# Mutating a minibinder against aldoketomutase

The target, aldoketomutase: MAKAIHTMIRVLDADKSVAFYNQAFGLDIAERIDFETFTLIYLRNEEADFEVELTVNKGRTEPYNLGDGYGHLAVAVDDVDAEHARFRELGFKVGNLVDFRNNGALLARFLFVEDPDGYKIEVLQRAGRYV

The starting 74-residue minibinder: GSAPEEKFADRIRAAARRNGVTDEDKIEEGVDLAIEAAEQNDQETFQDWLGDNKVSYQDVKELFQDYFGAVEQQ

Predicted starting complex, target first:
């Protein structure tokens, strides 16, 4: 049996990304490991062991091609409507709240917010299976 | 429509076709509903259309974020 321990994203500006994940989701630096050509930064909080791993390639200035096949990281929050308002107030690139239904029954209420590199994060109302 | 709207419409058409929708009138109905859903911030009718036509919501879910962001930056 395996435990999922992190997802990795490549970011241009470590300080911007660390600030974003802290302000958006309360993630803190758990560890930073510096190498000759890149730095790894691990982000988590007390809600889970799972981490966001930032890869910062030294000297890279061009934006990454994010592709069209991999989707998004998802987080669950206590009040997605409050988070929507807070993200807009913070000036994040955030979409509208969405209700996803199956035969009239609400399955999920969510929004997308984008990090500094354009990675989309799905932010869901903690309910049902999204806990 | 606008350039962001045209791009959004094309991506909805592509998703419908990838999911096996071949009736062009159905595809254009879906496009109209998606644009309405984005403009009214209410996806219920569009989500019903997806179910009726066996188009995966997961193939279109993030497209609304891209469209909304492009309109906001104009």
């Amino acid at each position: 049996m395996a435990k999922a321990i992190h997802t990795m994203i490549r970011v241009l500006d470590a300080d911007k990304s660390v600030a974003f994940y802290n302000q958006a989701f309360g993630l803190d630096i758990a560890e930073r490991i510096d190498f000759e050509t890149f730095t790894l930064i691990y982000l988590r909080n007390e809600e889970a062991d799972f981490e966001v791993e930032l890869t910062v390639n030294k000297g890279r200035t061009e934006p990454y091609n994010l592709g069209d096949g991999y989707g998004h990281l998802a987080v669950a929050v206590d009040d997605v409507d409050a988070e929507h308002a807070r993200f807009r107030e913070l000036g994040f690139k955030v979409g509208n709240l969405v209700d996803f239904r199956n035969n009239g029954a609400l399955l999920a209420r969510f929004l997308f917010v984008e990090d500094p590199d354009g990675y989309k994060i799905e932010v869901l109302q903690r309910a049902g299976r999204y806990v | 429509g606008s350039a962001p709207e045209e791009k959004f419409a094309d991506r909805i058409r592509a998703a419908a076709r990838r999911n096996g929708v071949t009736d062009e009138d159905k595809i254009e109905e879906g496009v109209d509903l998606a644009i309405e859903a984005a403009e009214q911030n209410d996806q219920e009718t569009f989500q019903d259309w997806l179910g009726d036509n066996k188009v995966s919501y997961q193939d279109v879910k993030e497209l609304f974020q891209d469209y909304f962001g492009a309109v906001e930056q104009q």

The site consisted of target strands and neighbouring loops. On binder helix 4, Tyr57 lay against target Phe100 and Phe110, while Lys61, Glu62 and Gln65 gathered around target Phe112. Further along, binder Asp66 paired with target Lys120, and binder Phe68 rested on the target's Gly95–Asn96 loop. Binder helix 3 met the target strand running from Val98 to Arg101.

All structures and binding outcomes here were computed, not measured. Each mutant was made from the best design so far and compared with it.

## p.Asn41Met + p.Lys61Asn

Upon p.Asn41Met + p.Lys61Asn, the complex was predicted to form far less readily. Binder Asn41 had touched target Asn96, and binder Lys61 had lain across target Phe110 and Phe112 while forming a salt bridge with Glu122. The mutant could not be placed reliably, but a short, neutral asparagine probably lacked the reach and charge to replace lysine.

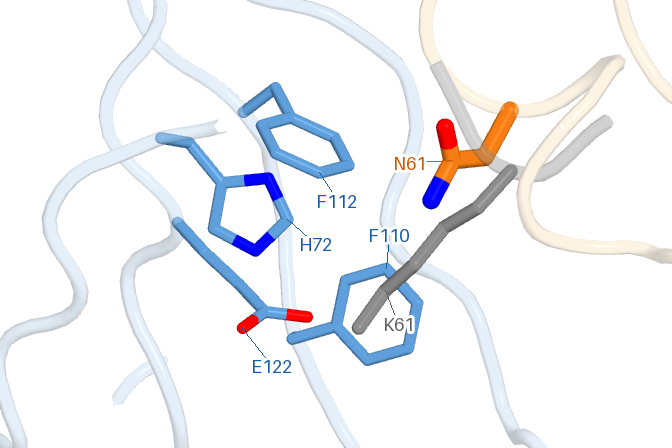
Binder p.Lys61Asn, with the old side chain gray, the new one orange, and target His72, Phe110, Phe112 and Glu122 blue. Throughout, dashed lines are the polar contacts of just the one model drawn; the description keeps to bonds found in a majority of the models.

## p.Gln65Arg + p.Asp66Leu + p.Phe68Leu

With p.Gln65Arg + p.Asp66Leu + p.Phe68Leu in place, the modelled binder fell far short of the start. Binder Gln65 had hydrogen-bonded to target Glu114 and the Gly95 backbone. The new arrangement was uncertain, although removing an acid and adding arginine beside target Lys120 may have turned attraction into repulsion.

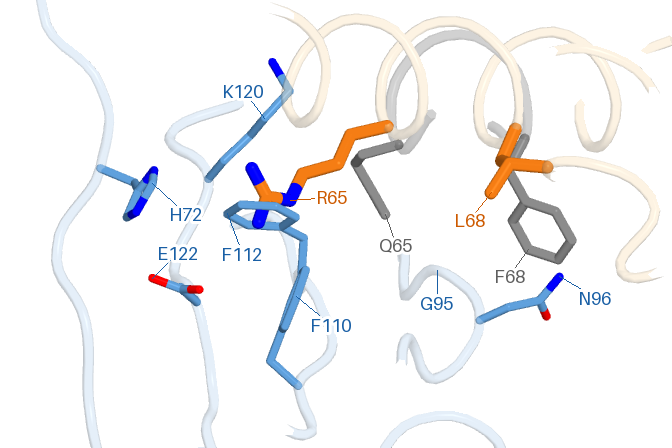
Binder p.Gln65Arg + p.Phe68Leu, overlaid on the earlier pose, with target Gly95, Asn96, Phe112 and Lys120.

## p.Gln43Phe + p.Lys61Ile + p.Phe68Gln

Predicted binding under p.Gln43Phe + p.Lys61Ile + p.Phe68Gln was impaired. Binder Gln43 had rested on target Val98, but no dependable geometry showed whether phenylalanine did likewise. Isoleucine at binder position 61 could not keep the salt bridge to target Glu122, which was one possible cost.

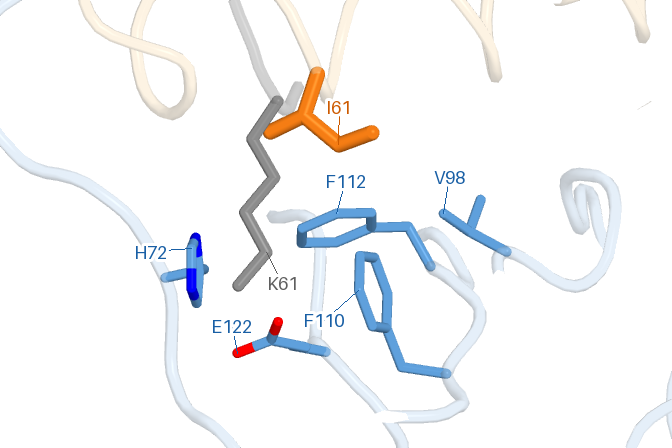
Binder p.Lys61Ile with target Phe110, Phe112 and Glu122.

## p.Gln47Tyr + p.Glu62Gln + p.Phe68Tyr

Upon p.Gln47Tyr + p.Glu62Gln + p.Phe68Tyr, the complex was expected to form much less readily. Binder Gln47 had hydrogen-bonded to the backbone of target Asp99 and Arg101, and binder Glu62 to target His72. The new contacts were unresolved. Glutamine's amide offers a strand both a donor and an acceptor, a pairing that tyrosine probably could not reproduce.

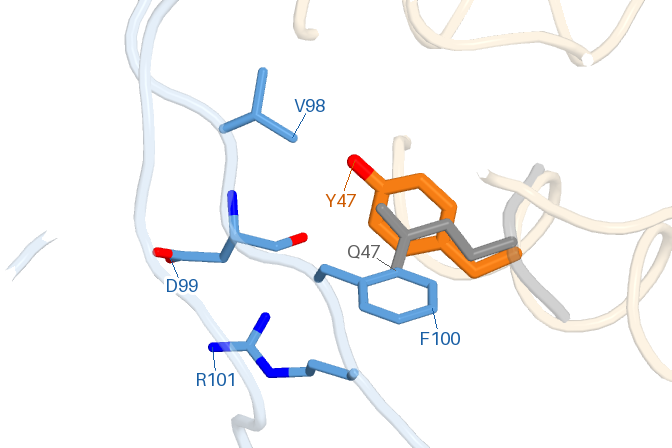
Binder p.Gln47Tyr, overlaid on the earlier pose, with target Val98 through Arg101.

## p.Glu44Trp + p.Phe68Ser + p.Gly69Glu

Carrying p.Glu44Trp + p.Phe68Ser + p.Gly69Glu, the binder was predicted to underperform by a wide margin, so the start remained the best design so far. Binder Glu44 had leaned on target Arg101, and binder Gly69 had grazed target Lys93. Small serine may have given up the loop packing of binder Phe68, but there was no trustworthy placement to check.

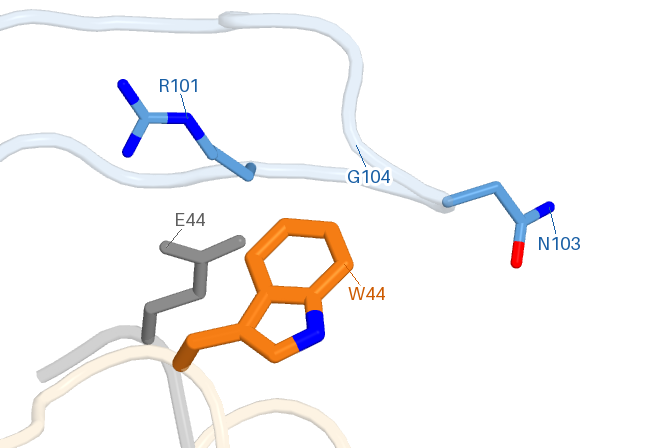
Binder p.Glu44Trp, overlaid on the earlier pose, with target Arg101, Asn103 and Gly104.

## p.Glu44Arg + p.Gln65His + p.Phe68Glu

Computed binding under p.Glu44Arg + p.Gln65His + p.Phe68Glu was greatly improved, and all three mutations were carried forward. Where phenylalanine had only packed, binder Glu68 hydrogen-bonded to the backbone and side chain of target Asn96. Binder His65 kept the bond to target Glu114 and gained contact with Val94, though the Gly95 bond disappeared. Binder Arg44 sat near the like charge of target Arg101, hardly an obvious benefit. The bonds to Asn96 offered a plausible explanation, but no mutation was tested alone.

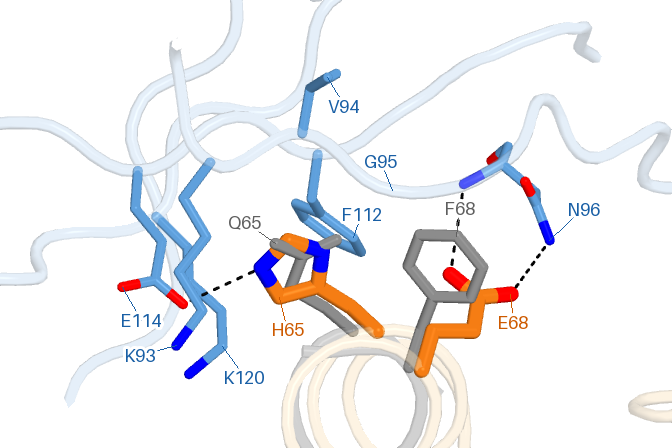
Binder p.Gln65His + p.Phe68Glu with target Val94, Gly95, Asn96 and Glu114.

## p.Tyr57Met + p.His65Phe

Upon p.Tyr57Met + p.His65Phe, the complex was predicted to form more readily, and both mutations were kept. Binder Met57 covered target Phe100 and Phe110 as tyrosine had. Binder Phe65 lost the hydrogen bond to target Glu114 but spread onto Lys93 and Gly95. Elsewhere, binder Lys61 left target His72, and binder Glu72 lost a salt bridge to target Arg88. Either methionine's flexible fit or phenylalanine's broader packing may have outweighed those losses.

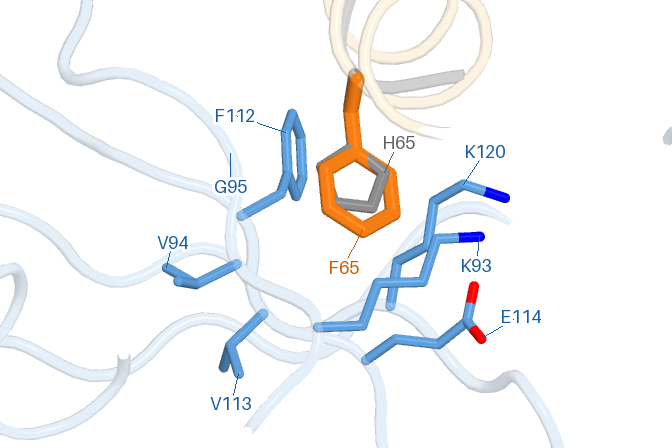
Binder p.His65Phe with target Lys93, Val94, Gly95, Phe112 and Glu114.

## p.Asp66Val + p.Glu68Thr

With p.Asp66Val + p.Glu68Thr in place, the modelled binder badly underperformed the best design so far. Its position on the target was unclear. Valine could not preserve the salt bridge to target Lys120, and threonine was perhaps too short to reach target Asn96. Both also branch at the beta carbon, which tends to disfavor helices.

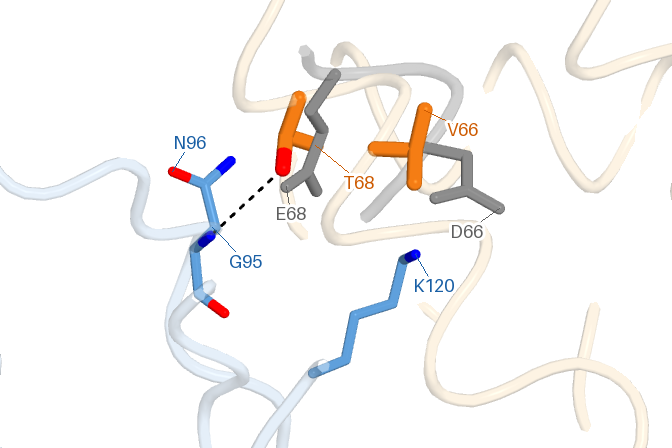
Binder p.Asp66Val + p.Glu68Thr with target Gly95, Asn96 and Lys120.

## p.Gln47Phe + p.Glu68Trp

Predicted binding under p.Gln47Phe + p.Glu68Trp was severely impaired. Both aromatic side chains found partners: binder Phe47 lay on target Val98 and Phe100, and binder Trp68 on target Gly95, Asn96 and Val98. Binder Phe65 even gained contact with target Val113. However, the hydrogen bonds to target Asn96, Asp99 and Arg101 were gone, suggesting that covering these polar groups was a poor substitute for bonding to them.

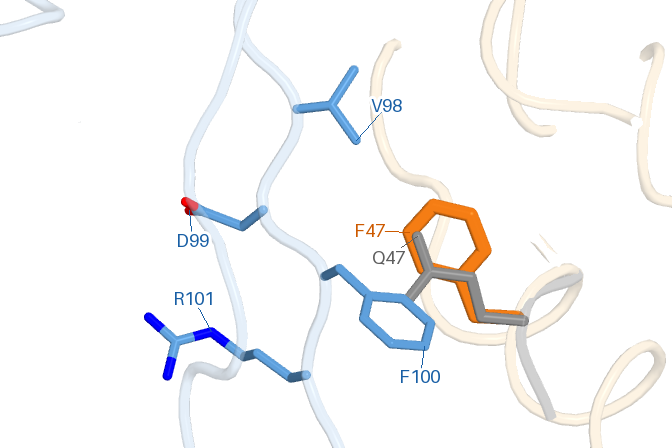
Binder p.Gln47Phe with target Val98, Asp99, Phe100 and Arg101.

## p.Glu28Asp + p.Met57Tyr + p.Glu62Met

Upon p.Glu28Asp + p.Met57Tyr + p.Glu62Met, the complex was expected to form less readily. Binder position 28 had no persistent target contact before or after, and Tyr57 met the same target rings as methionine. Binder Met62 still packed against target Phe112 and Lys120, but touched His72 without hydrogen-bonding to it. That missing bond or the return of tyrosine could have accounted for the decline.

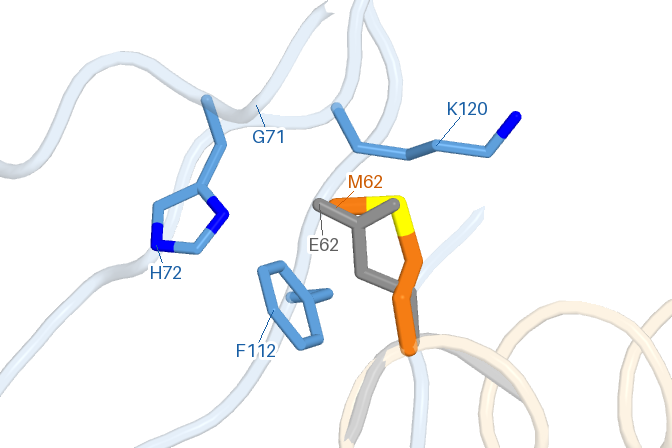
Binder p.Glu62Met with target Gly71, His72, Phe112 and Lys120.

## p.Met57Phe + p.Gly69Asp

With p.Met57Phe + p.Gly69Asp in place, the binder roughly matched the best design so far in the predictions, and neither mutation was adopted. Binder Phe57 retained the packing against target Phe100 and Phe110. Binder Asp69 approached the like charge of target Glu114, while binder Lys61 and Glu72 regained target His72 and Arg88, respectively. Gains and costs may have cancelled.

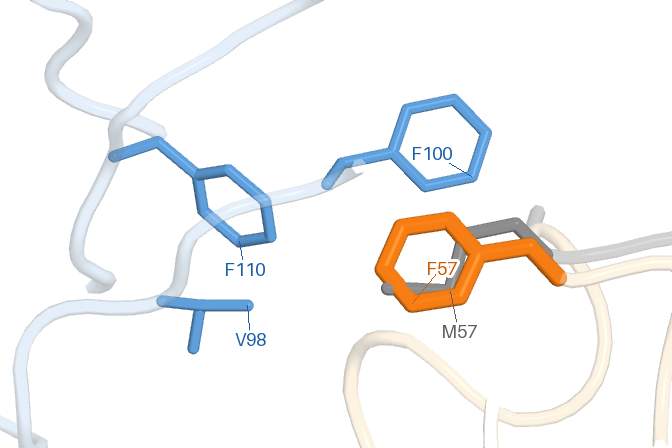
Binder p.Met57Phe with target Val98, Phe100 and Phe110.

## p.Lys61Leu + p.Glu68Arg

Computed binding under p.Lys61Leu + p.Glu68Arg was sharply impaired, and no convincing arrangement emerged. Leucine offered hydrophobic surface but no charge for target Glu122. Arginine, a hydrogen-bond donor, was unlikely to replace glutamate as an acceptor at target Asn96.

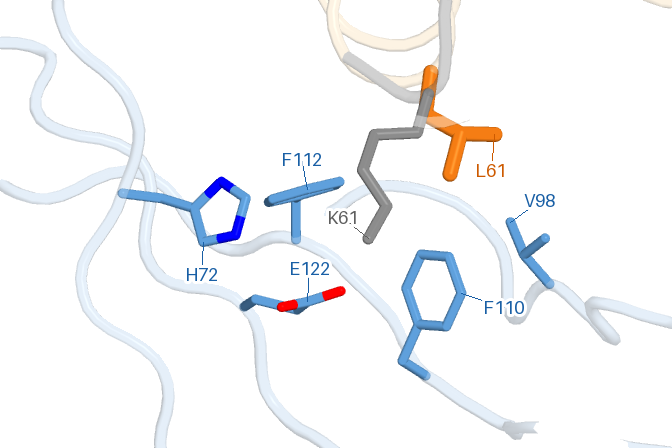
Binder p.Lys61Leu with target Phe110, Phe112 and Glu122.

## p.Gln43Leu + p.Gln47Phe + p.Glu62Ser

Upon p.Gln43Leu + p.Gln47Phe + p.Glu62Ser, the complex was predicted to form far less readily. Binder Gln43 had only brushed target Val98, whereas binder Gln47 and Glu62 had hydrogen-bonded to the target's strand backbone and His72, respectively. Losing those bonds seemed the likelier cause, though the mutant's own contacts could not be established.

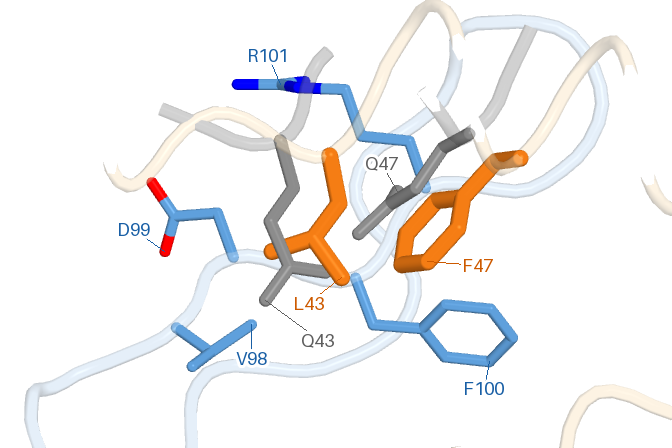
Binder p.Gln43Leu + p.Gln47Phe with target Val98 through Arg101.

## p.Asn41Tyr + p.Asp66Glu + p.Glu68Leu

Carrying p.Asn41Tyr + p.Asp66Glu + p.Glu68Leu, the modelled binder fell well behind the best design so far and lacked a well-defined placement. Binder position 66 kept its charge, but leucine's side chain could not hydrogen-bond to target Asn96. A bulky tyrosine in the binder's loop might also have crowded that same target residue.

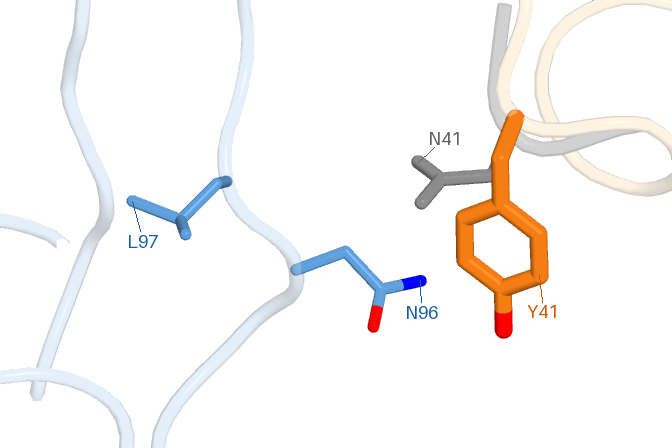
Binder p.Asn41Tyr, overlaid on the earlier pose, with target Asn96 and Leu97.

## p.Gln47Ile + p.Met57Phe + p.Glu62Leu

Predicted binding under p.Gln47Ile + p.Met57Phe + p.Glu62Leu was greatly impaired, with the geometry left in doubt. Binder Phe57 had appeared earlier without a net penalty. Suspicion therefore fell on binder Ile47 and Leu62, whose hydrocarbon side chains could not replace the bonds to the target's strand backbone and His72.

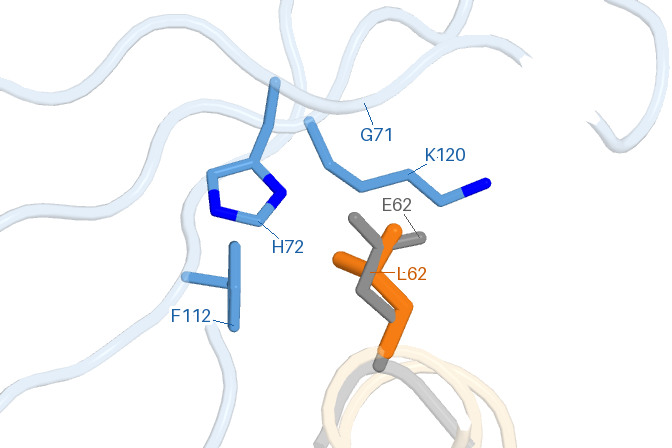
Binder p.Glu62Leu with target Gly71, His72, Phe112 and Lys120.

## p.Arg44Phe + p.Glu62Gln + p.Glu68Asn

Upon p.Arg44Phe + p.Glu62Gln + p.Glu68Asn, the complex was expected to form much less readily, despite removal of the like charge beside target Arg101. No reliable structure explained why. Neutral amides generally accept hydrogen bonds less strongly than carboxylates, so the links to target His72 and Asn96 may have weakened.

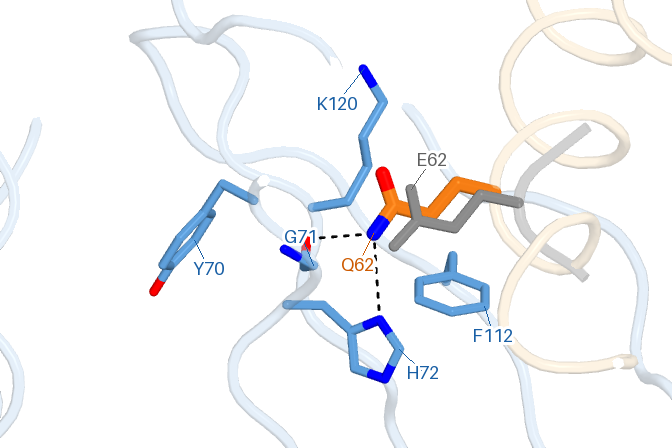
Binder p.Glu62Gln with target Tyr70, Gly71, His72, Phe112 and Lys120.

## p.Phe65His + p.Glu68Asp + p.Gly69Val

With p.Phe65His + p.Glu68Asp + p.Gly69Val in place, the binder was predicted to outperform the best design so far, and all three mutations were retained. Binder His65 hydrogen-bonded to target Glu114 and now also to the backbone of Gly95 and Phe112. The shorter binder Asp68 preserved the bonds to target Asn96 and added packing against Gly95. Binder Val69 settled onto target Lys93, which glycine had scarcely reached.

Binder Glu72 also recovered its salt bridge with target Arg88, although binder Asp66 came near the like charge of target Glu114. Together, the mutations may have seated helix 4 more snugly against the target loop.

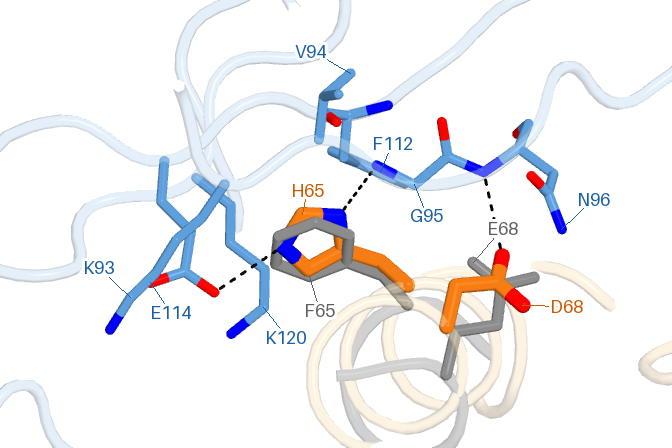
Binder p.Phe65His + p.Glu68Asp with target Gly95, Asn96, Phe112 and Glu114.

## p.Gln58Asn + p.Leu63Ala + p.His65Phe

Computed binding under p.Gln58Asn + p.Leu63Ala + p.His65Phe was impaired, and the mutations were not kept. Binder Phe65 packed broadly but made none of histidine's hydrogen bonds. Binder positions 58 and 63 had lacked lasting target contacts, and only Asn58 gained a faint one, with target His72. Meanwhile, binder Met57 picked up target Phe110, and binder Gln43 lost target Val98.

The missing bonds may have mattered, but binder Phe65 had earlier been part of an improvement. Its effect perhaps depended on its neighbours, or Ala63 may have loosened the binder's own packing.

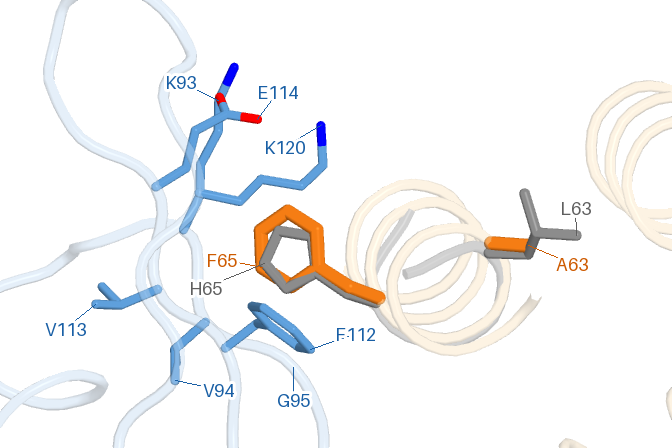
Binder p.Leu63Ala + p.His65Phe with target Lys93, Gly95, Phe112 and Glu114.

## The best design and what the target favored

The overall best design: GSAPEEKFADRIRAAARRNGVTDEDKIEEGVDLAIEAAEQNDQRTFQDWLGDNKVSMQDVKELFHDYDVAVEQQ

It differed from the start by p.Glu44Arg + p.Tyr57Met + p.Gln65His + p.Phe68Asp + p.Gly69Val. Its predicted binding was far better, and its interface was modelled with confidence.

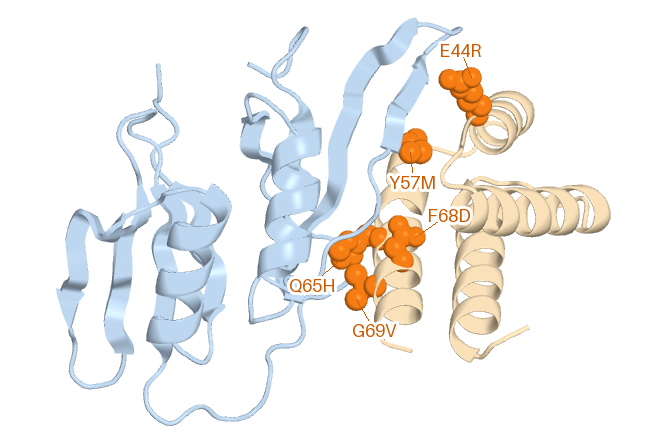
The whole final complex, with the target pale blue, the binder pale orange, and side chains that differ from the start as orange spheres.

Because mutations always came in groups, preferences at single positions remained inferences. The predictions favored a binder that combined packing with well-placed polar groups: Gln47 for the target's strand backbone, Lys61 for target Phe110, Phe112 and Glu122, and Glu62 for target His72. They also favored an acid, aspartate or glutamate, at binder position 68 for target Asn96. Binder Asp66 supplied a salt bridge to target Lys120, though it was never changed without position 68.

At binder position 65 the predictions favored a ring, with histidine's hydrogen bonds apparently useful alongside Asp68 and Val69. Methionine or phenylalanine suited binder position 57 against target Phe100, and valine fitted position 69 against target Lys93. The main thing to avoid was exchanging polar partners for hydrophobic bulk: every mutant that introduced a hydrophobic or aromatic side chain at binder position 47, 61, 62 or 68 was predicted to bind less well.